Mutating a minibinder against lipoprotein LpqH

The surface this binder covered on LpqH, a lipoprotein from Mycolicibacterium, was a stretch of beta sheet and its adjoining loops. Small and hydrophobic residues made up much of it, with arginines and aspartates supplying charge. The binder, 82 residues long, met it mainly with its own strands and a loop. Every structure and every effect on binding described here came from computational prediction, and none was measured.

Target sequence: MRTGSALAVVASGAVLLSAACTRHPAPAPPPPAPPPPAVAPAPVLATDLPPGQAQLIVNGRDAGPLGPVVCSHRDGFSRYTIGETSLGVTVVITDDDVPSVRSVTIGDAGGVSIGYDADVSEDPPKASRNGDTLTVTGAGDGTDSTNPAHIVPTTYALAVTCPV

Starting binder sequence: NNKVRLQFFGFVQLEDGIYHPYHLVVDIDGDIANVRFSDGDGDLLYEMDMSSKDFYETPDGSKSFEDFMKKMIKLLEEHARQ

In the starting model, binder Phe9 lay against target Ile114, Gly115 and Tyr116, while binder Phe11 covered target Ser86, Gly88, Val89, Thr105 and Gly107. Binder His23 hydrogen bonded to target Thr105 and Asp117, and the binder loop from Gly40 to Gly42 reached target Arg74, Arg79, Arg102 and Ser103. All mutations were in the binder. Each mutant was made from the running best, initially this starting design, and compared with it.

R5V+F9N+Y19N ranked far lower than the start. Binder Arg5 had hydrogen bonded to the backbone of target Val120, Phe9 had covered the target strand around Gly115, and Tyr19 had rested on target Thr85 and Ser86. The mutant could not be placed reliably, so its contacts were unknown. Losing aromatic surface was a plausible cause, though no single mutation could be blamed.

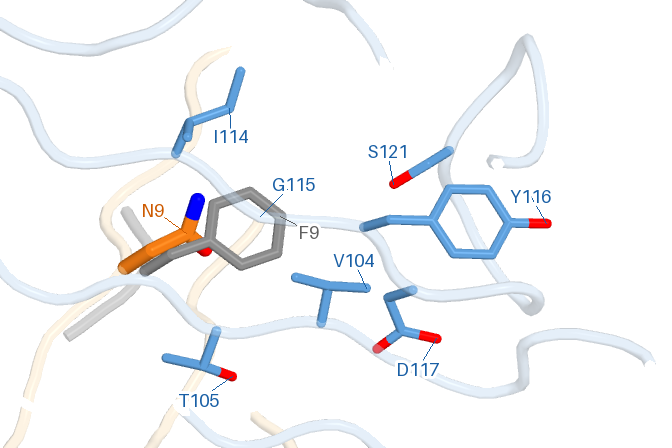
F9N overlaid on the earlier pose near target Ile114, Gly115 and Tyr116, with the old side chain gray, the new one orange and target residues blue. Only one of the repeated predictions is pictured each time, with dashes for its possible hydrogen bonds; only those that persist from model to model count as bonds in the text.

With R5K+F9E+G10E, predicted affinity decreased sharply, and the binding geometry became uncertain. All these positions lay in the binder's first strand. Lysine preserved the charge at position 5, but glutamates replaced the Phe9 ring and Gly10, which had grazed target Thr105. Carboxylates are costly to remove from water, so they probably suited this uncharged patch poorly.

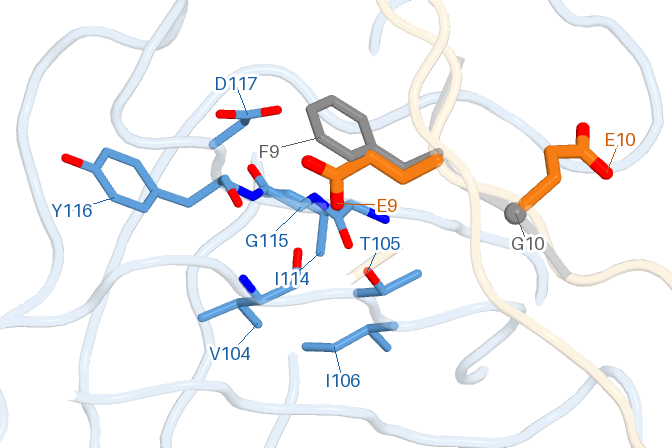
F9E+G10E superimposed on the earlier pose, with target Thr105 and Ile114 to Asp117.

F8N+Y19G+D43E also scored far below the start. Binder Phe8 had only brushed target Pro148, and binder Asp43 had no persistent partner, so the clearest direct loss was the Tyr19 ring against target Thr85 and Ser86. Glycine may also have destabilized the binder's second strand, but there was no dependable model of the complex to check.

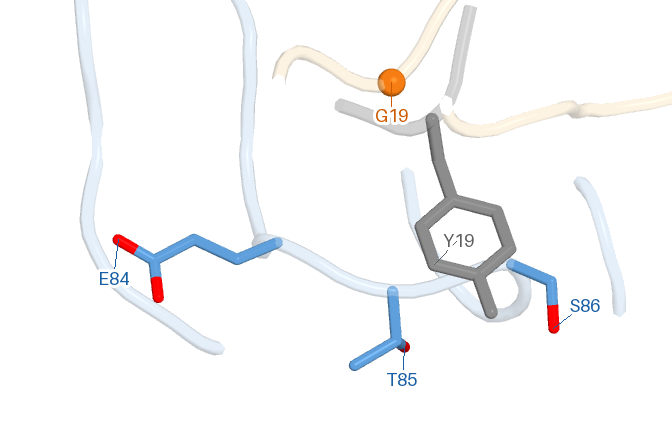
Y19G placed on the earlier pose beside target Glu84, Thr85 and Ser86.

G10L+F11T+R36E was predicted to impair binding severely. Threonine offered much less surface than binder Phe11 had spread around target Gly88, leucine added bulk next door, and glutamate reversed the charge of binder Arg36, which had leaned on target Val120. Any of these could have mattered, and the new contacts could not be established.

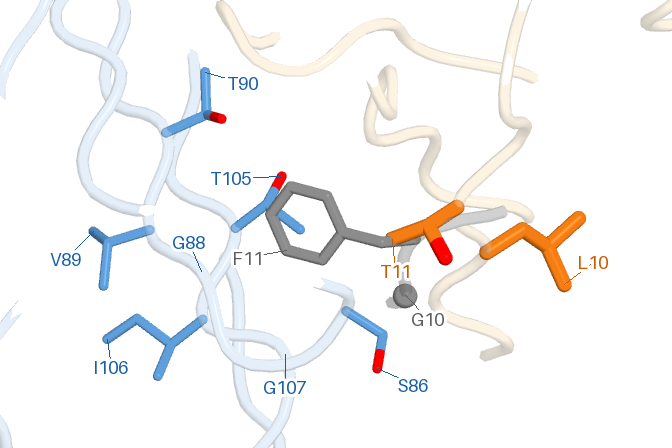
F11T+G10L overlaid on the earlier pose, near target Gly88, Val89, Thr105 and Gly107.

F11D alone ranked far lower than the start and left no trustworthy binding arrangement. This mutant isolated binder position 11. Target Gly88 and Gly107 have no side chains, which lets a broad nonpolar group lie close to the sheet. A short, charged aspartate presumably lost that packing and resisted burial as well.

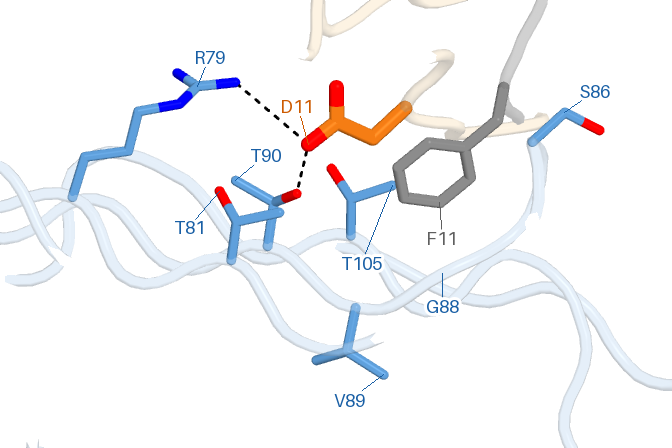
F11D with target Ser86, Gly88, Val89 and Thr105.

S38K increased predicted affinity. Serine on the binder's third strand had scarcely reached target Asp117, whereas the longer, positive lysine formed a salt bridge with it. That pairing apparently outweighed the loss of the hydrogen bond from binder His23 to target Thr105. S38K was carried forward as the running best.

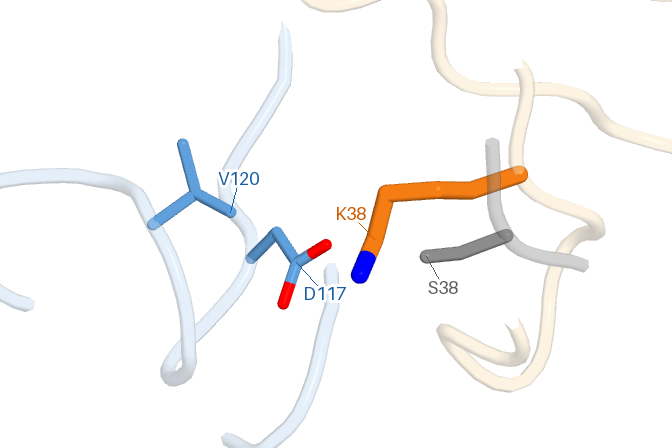
S38K beside target Asp117 and Val120.

R5N+F11S+Y22N scored far below the new running best, and its position on the target was unresolved. It removed the binder arginine that had engaged target Val120, along with binder Tyr22, which had been marginally in contact with target Thr105. Given F11D, shrinking Phe11 to a polar serine was a likely contributor.

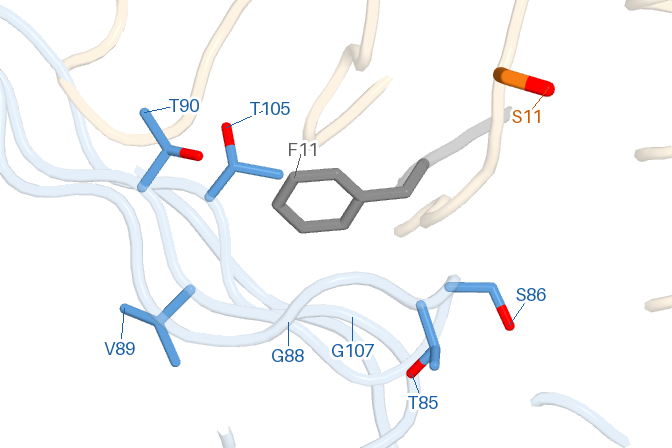
F11S set onto the earlier pose, with target Ser86, Gly88, Val89 and Thr105.

G10S+F37L+F65L was predicted to improve binding greatly. In the binder's second helix, Phe65 had touched target Pro148. Leu65 instead settled against target Thr143 and Ser145 and made a backbone-to-backbone hydrogen bond with Ser145, while binder Phe68 took up the contact with Pro148. Binder Ser10 still only skimmed target Thr105, position 37 had no steady contact before or after, and binder Phe11 lost its packing with target Gly107. A better fit between helix and target loop was the most visible explanation, although serine also favors strands more than glycine does. All three mutations were kept.

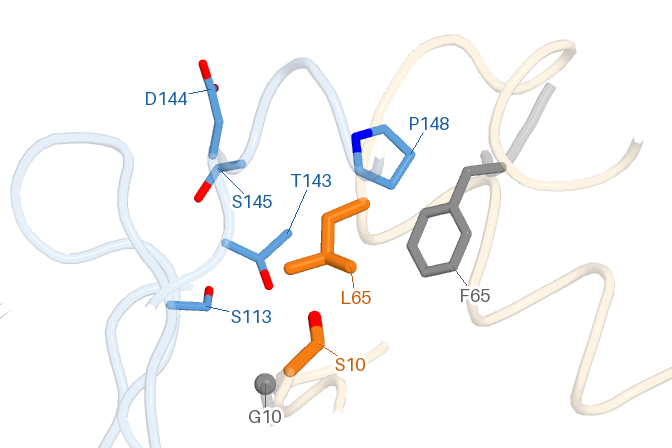
F65L+G10S with the old binder overlaid on the new pose, showing target Ser113, Thr143, Ser145 and Pro148.

Q7I+Y22L+P59L ranked higher and became the running best. Binder Gln7 had hydrogen bonded to target Ser121, and isoleucine traded that bond for nonpolar contact spanning Val120 and Ser121. In the binder's first helix, Leu59 reached target Ala149 as well as Pro148, which proline had already touched. Binder Leu22 stayed peripheral. Elsewhere, binder His23 regained its bond to target Thr105, and binder Leu65 added contact with target Pro148. Broader packing on these loops may have helped, but the credit belonged to the set.

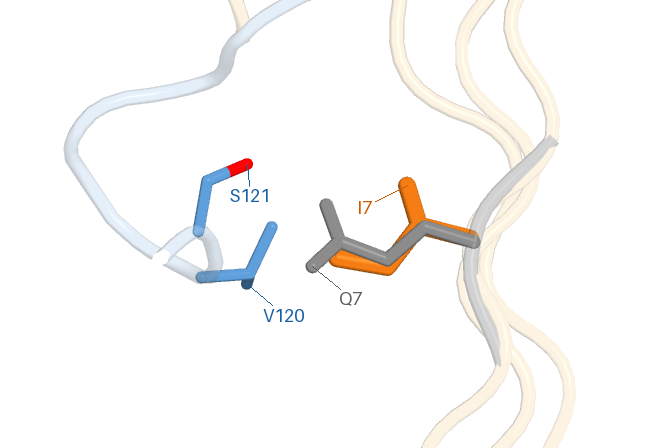
Q7I next to target Val120 and Ser121.

S10N+F11M+R36K left predicted affinity about the same and was not kept. Binder Asn10 gained a hydrogen bond to target Ser113. Met11 retained target Gly88 and Thr105, gave up Ser86 and Val89, and picked up Gly107, while Lys36 lost the arginine's faint contact with target Val120. Methionine, being large and nonpolar, seemed a workable substitute for the ring.

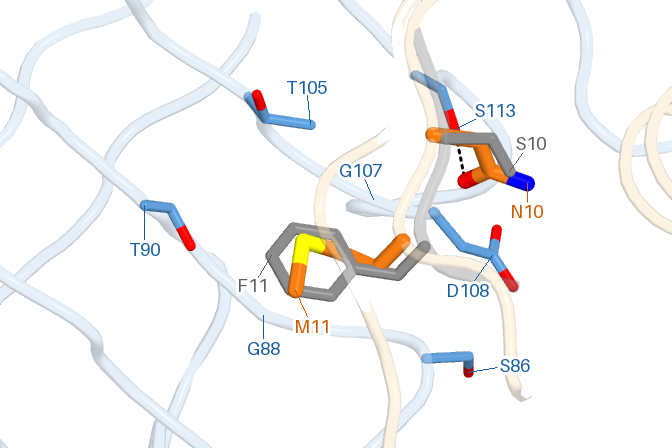
F11M+S10N among target Gly88, Thr105, Gly107 and Ser113.

R36A+K38R+D41H scored roughly level with the running best, which stayed in place. Like lysine, binder Arg38 formed salt bridges with target Asp117 and Asp119 while sitting near the positive Arg102, and it also touched Val120. Binder His41 exchanged the aspartate's salt bridge to target Arg79 for packing against Phe77 and Val92, keeping its backbone bond to Arg102. Binder Ala36 made no steady contact, and binder Arg5 stopped packing against target Val120. Gains and losses may have cancelled.

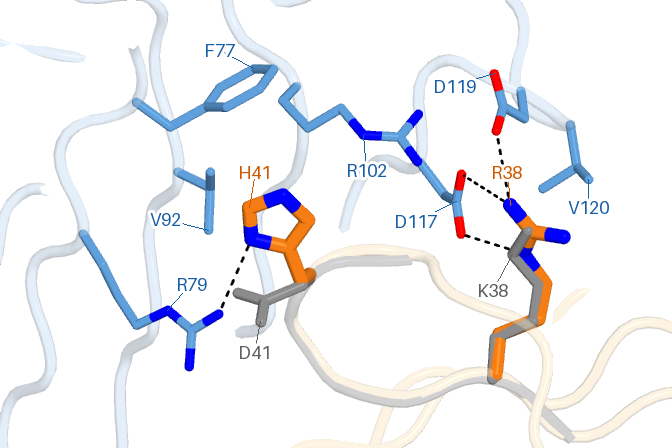
D41H+K38R with target Phe77, Arg79, Val92, Arg102, Asp117 and Asp119.

G40S made no appreciable difference to the ranking and was dropped. The binder loop kept its backbone hydrogen bond to target Ser103, and the new hydroxyl bonded to target Arg79. Surface hydrogen bonds compete with water, which could explain why this one added so little.

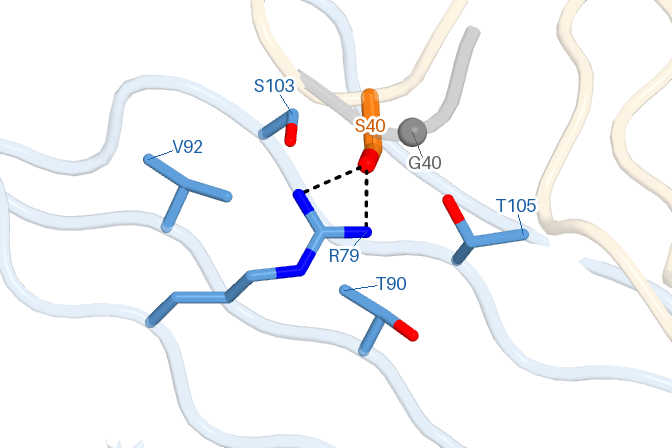
G40S near target Arg79 and Ser103.

For I7Q+F11W+D54E, predicted affinity was essentially unchanged, so the running best stood. Binder Trp11 kept the phenylalanine's partners, extended to target Thr81, Thr90 and Gly107, and hydrogen bonded to the backbone of Gly88 and Thr105. Binder Gln7 bonded to target Ser121 and the Val120 backbone, while binder position 54 stayed out of contact. Binder Phe8 and Tyr19 gained packing with target Pro148 and Glu84, respectively, but binder His23 lost its bond to target Thr105 and binder Val25 left target Val120. The site evidently had room for a larger ring, without a net benefit in this combination.

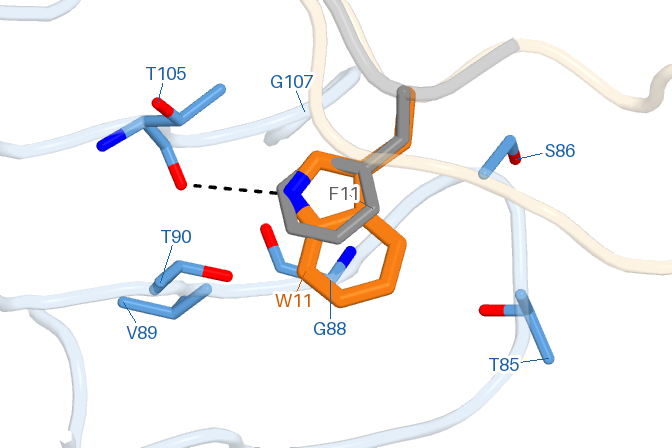
F11W with target Ser86, Gly88, Val89, Thr90, Thr105 and Gly107.

N2E+F11M+R36K ranked alongside the running best and was not carried forward. This time binder Met11 lay on target Ser86, Gly88 and Gly107, losing Val89 and Thr105. Neither Glu2 nor Lys36 of the binder had a lasting partner. The result again suggested that position 11 needed nonpolar bulk more than aromaticity.

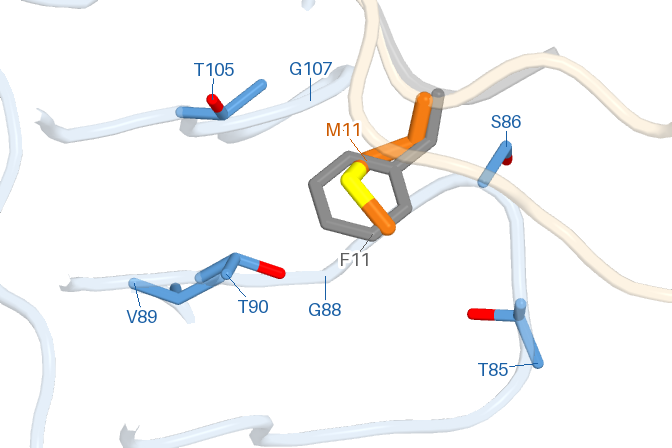
F11M beside target Ser86, Gly88 and Gly107.

G42S was predicted neither to improve nor to impair binding noticeably, and glycine was retained. Binder Gly42 had made a backbone hydrogen bond to target Arg102. Serine instead rested against that arginine and bonded to target Asp117 and Asp119, apparently an even exchange of polar interactions.

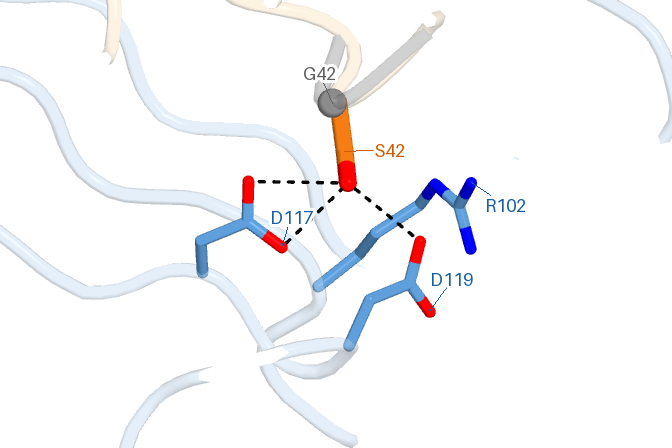
G42S with target Arg102, Asp117 and Asp119.

I7Q+D60N+G61N scored about the same as the running best and was set aside. Binder Gln7 recovered its hydrogen bond to target Ser121 at the expense of packing with Val120. In the binder's first helix, position 60 still just brushed target Ala149 and position 61 remained without a partner. As in the other I7Q mutant, binder His23 lost its bond to target Thr105 and binder Val25 lost target Val120. Together, these reversions suggested that Ile7 alone did not explain the gain from Q7I+Y22L+P59L.

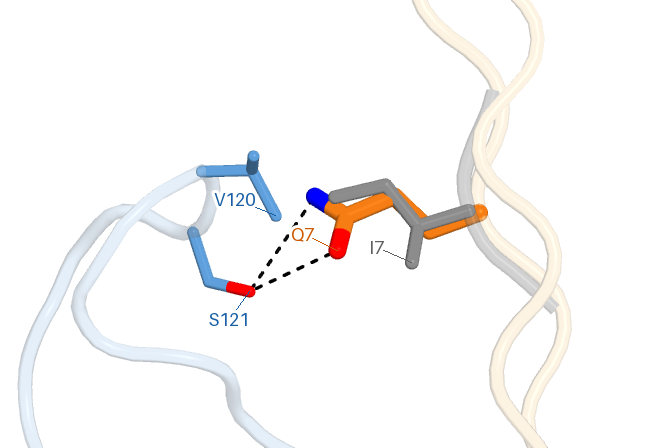
I7Q alongside target Val120 and Ser121.

F8D+G40A+D41E caused a large decrease in predicted affinity and was rejected. Binder Ala40 and Glu41 preserved the loop's interactions with target Ser103, Arg79 and Arg102, so those contacts did not explain it. Binder position 8, however, moved from the fringe of target Thr143 and Pro148 to that of Asp117 and Ser121, and the whole binder shifted. Its Arg5 and Ile7 lost target Val120, which binder Leu6 now touched, and its Ser10 engaged target Ser113 and Ile114. A charge in place of Phe8 may have displaced the first strand, though F8D was never tested alone.

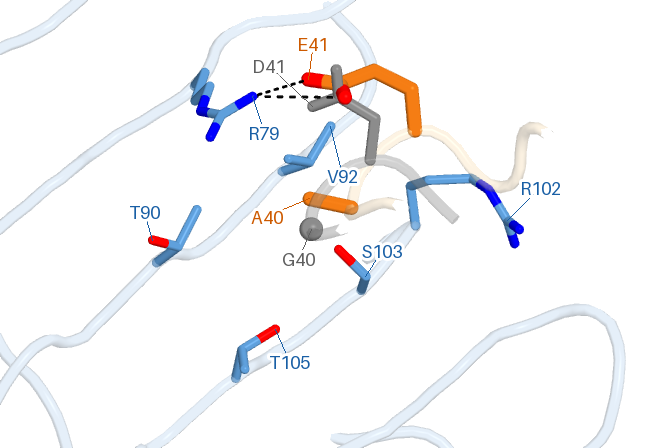
G40A+D41E near target Arg79, Arg102 and Ser103.

The best design overall was the one produced by Q7I+Y22L+P59L. Relative to the start it carried Q7I+G10S+Y22L+F37L+S38K+P59L+F65L, and it ranked far higher, with a confidently predicted interface.

Final binder sequence: NNKVRLIFFSFVQLEDGIYHPLHLVVDIDGDIANVRLKDGDGDLLYEMDMSSKDFYETLDGSKSLEDFMKKMIKLLEEHARQ

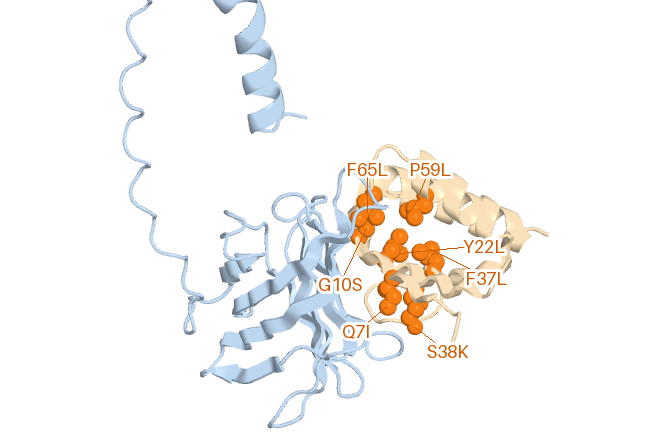
The final complex, with the target pale blue, the binder pale orange and side chains that differ from the start as orange spheres.

For this target, the predictions favored large nonpolar side chains over the sheet. Binder position 11, facing target Gly88 and Thr105, accepted phenylalanine, methionine or tryptophan. Binder Phe9, on target Ile114 to Asp117, and binder Tyr19, on target Thr85 and Ser86, also looked worth keeping, although they were changed only in combinations. The favored design added hydrophobic packing on the loops, with binder Leu59, Leu65 and Phe68 around target Pro148, and binder Ile7 and Val25 joining Arg5 at target Val120. Glutamine seemed about as acceptable at position 7.

Among polar contacts, the predictions favored lysine or arginine at binder position 38, facing target Asp117 and Asp119. The best design also retained the bonds from binder His23 to target Thr105 and Asp117, and from the backbone of binder positions 40 to 42 to target Arg102 and Ser103, where extra side-chain hydrogen bonds brought no clear gain. The firmest thing to avoid was aspartate at binder position 11. More broadly, every mutant that replaced binder Phe8, Phe9, Phe11 or Tyr19 with a small, polar or charged residue was predicted to bind far more weakly.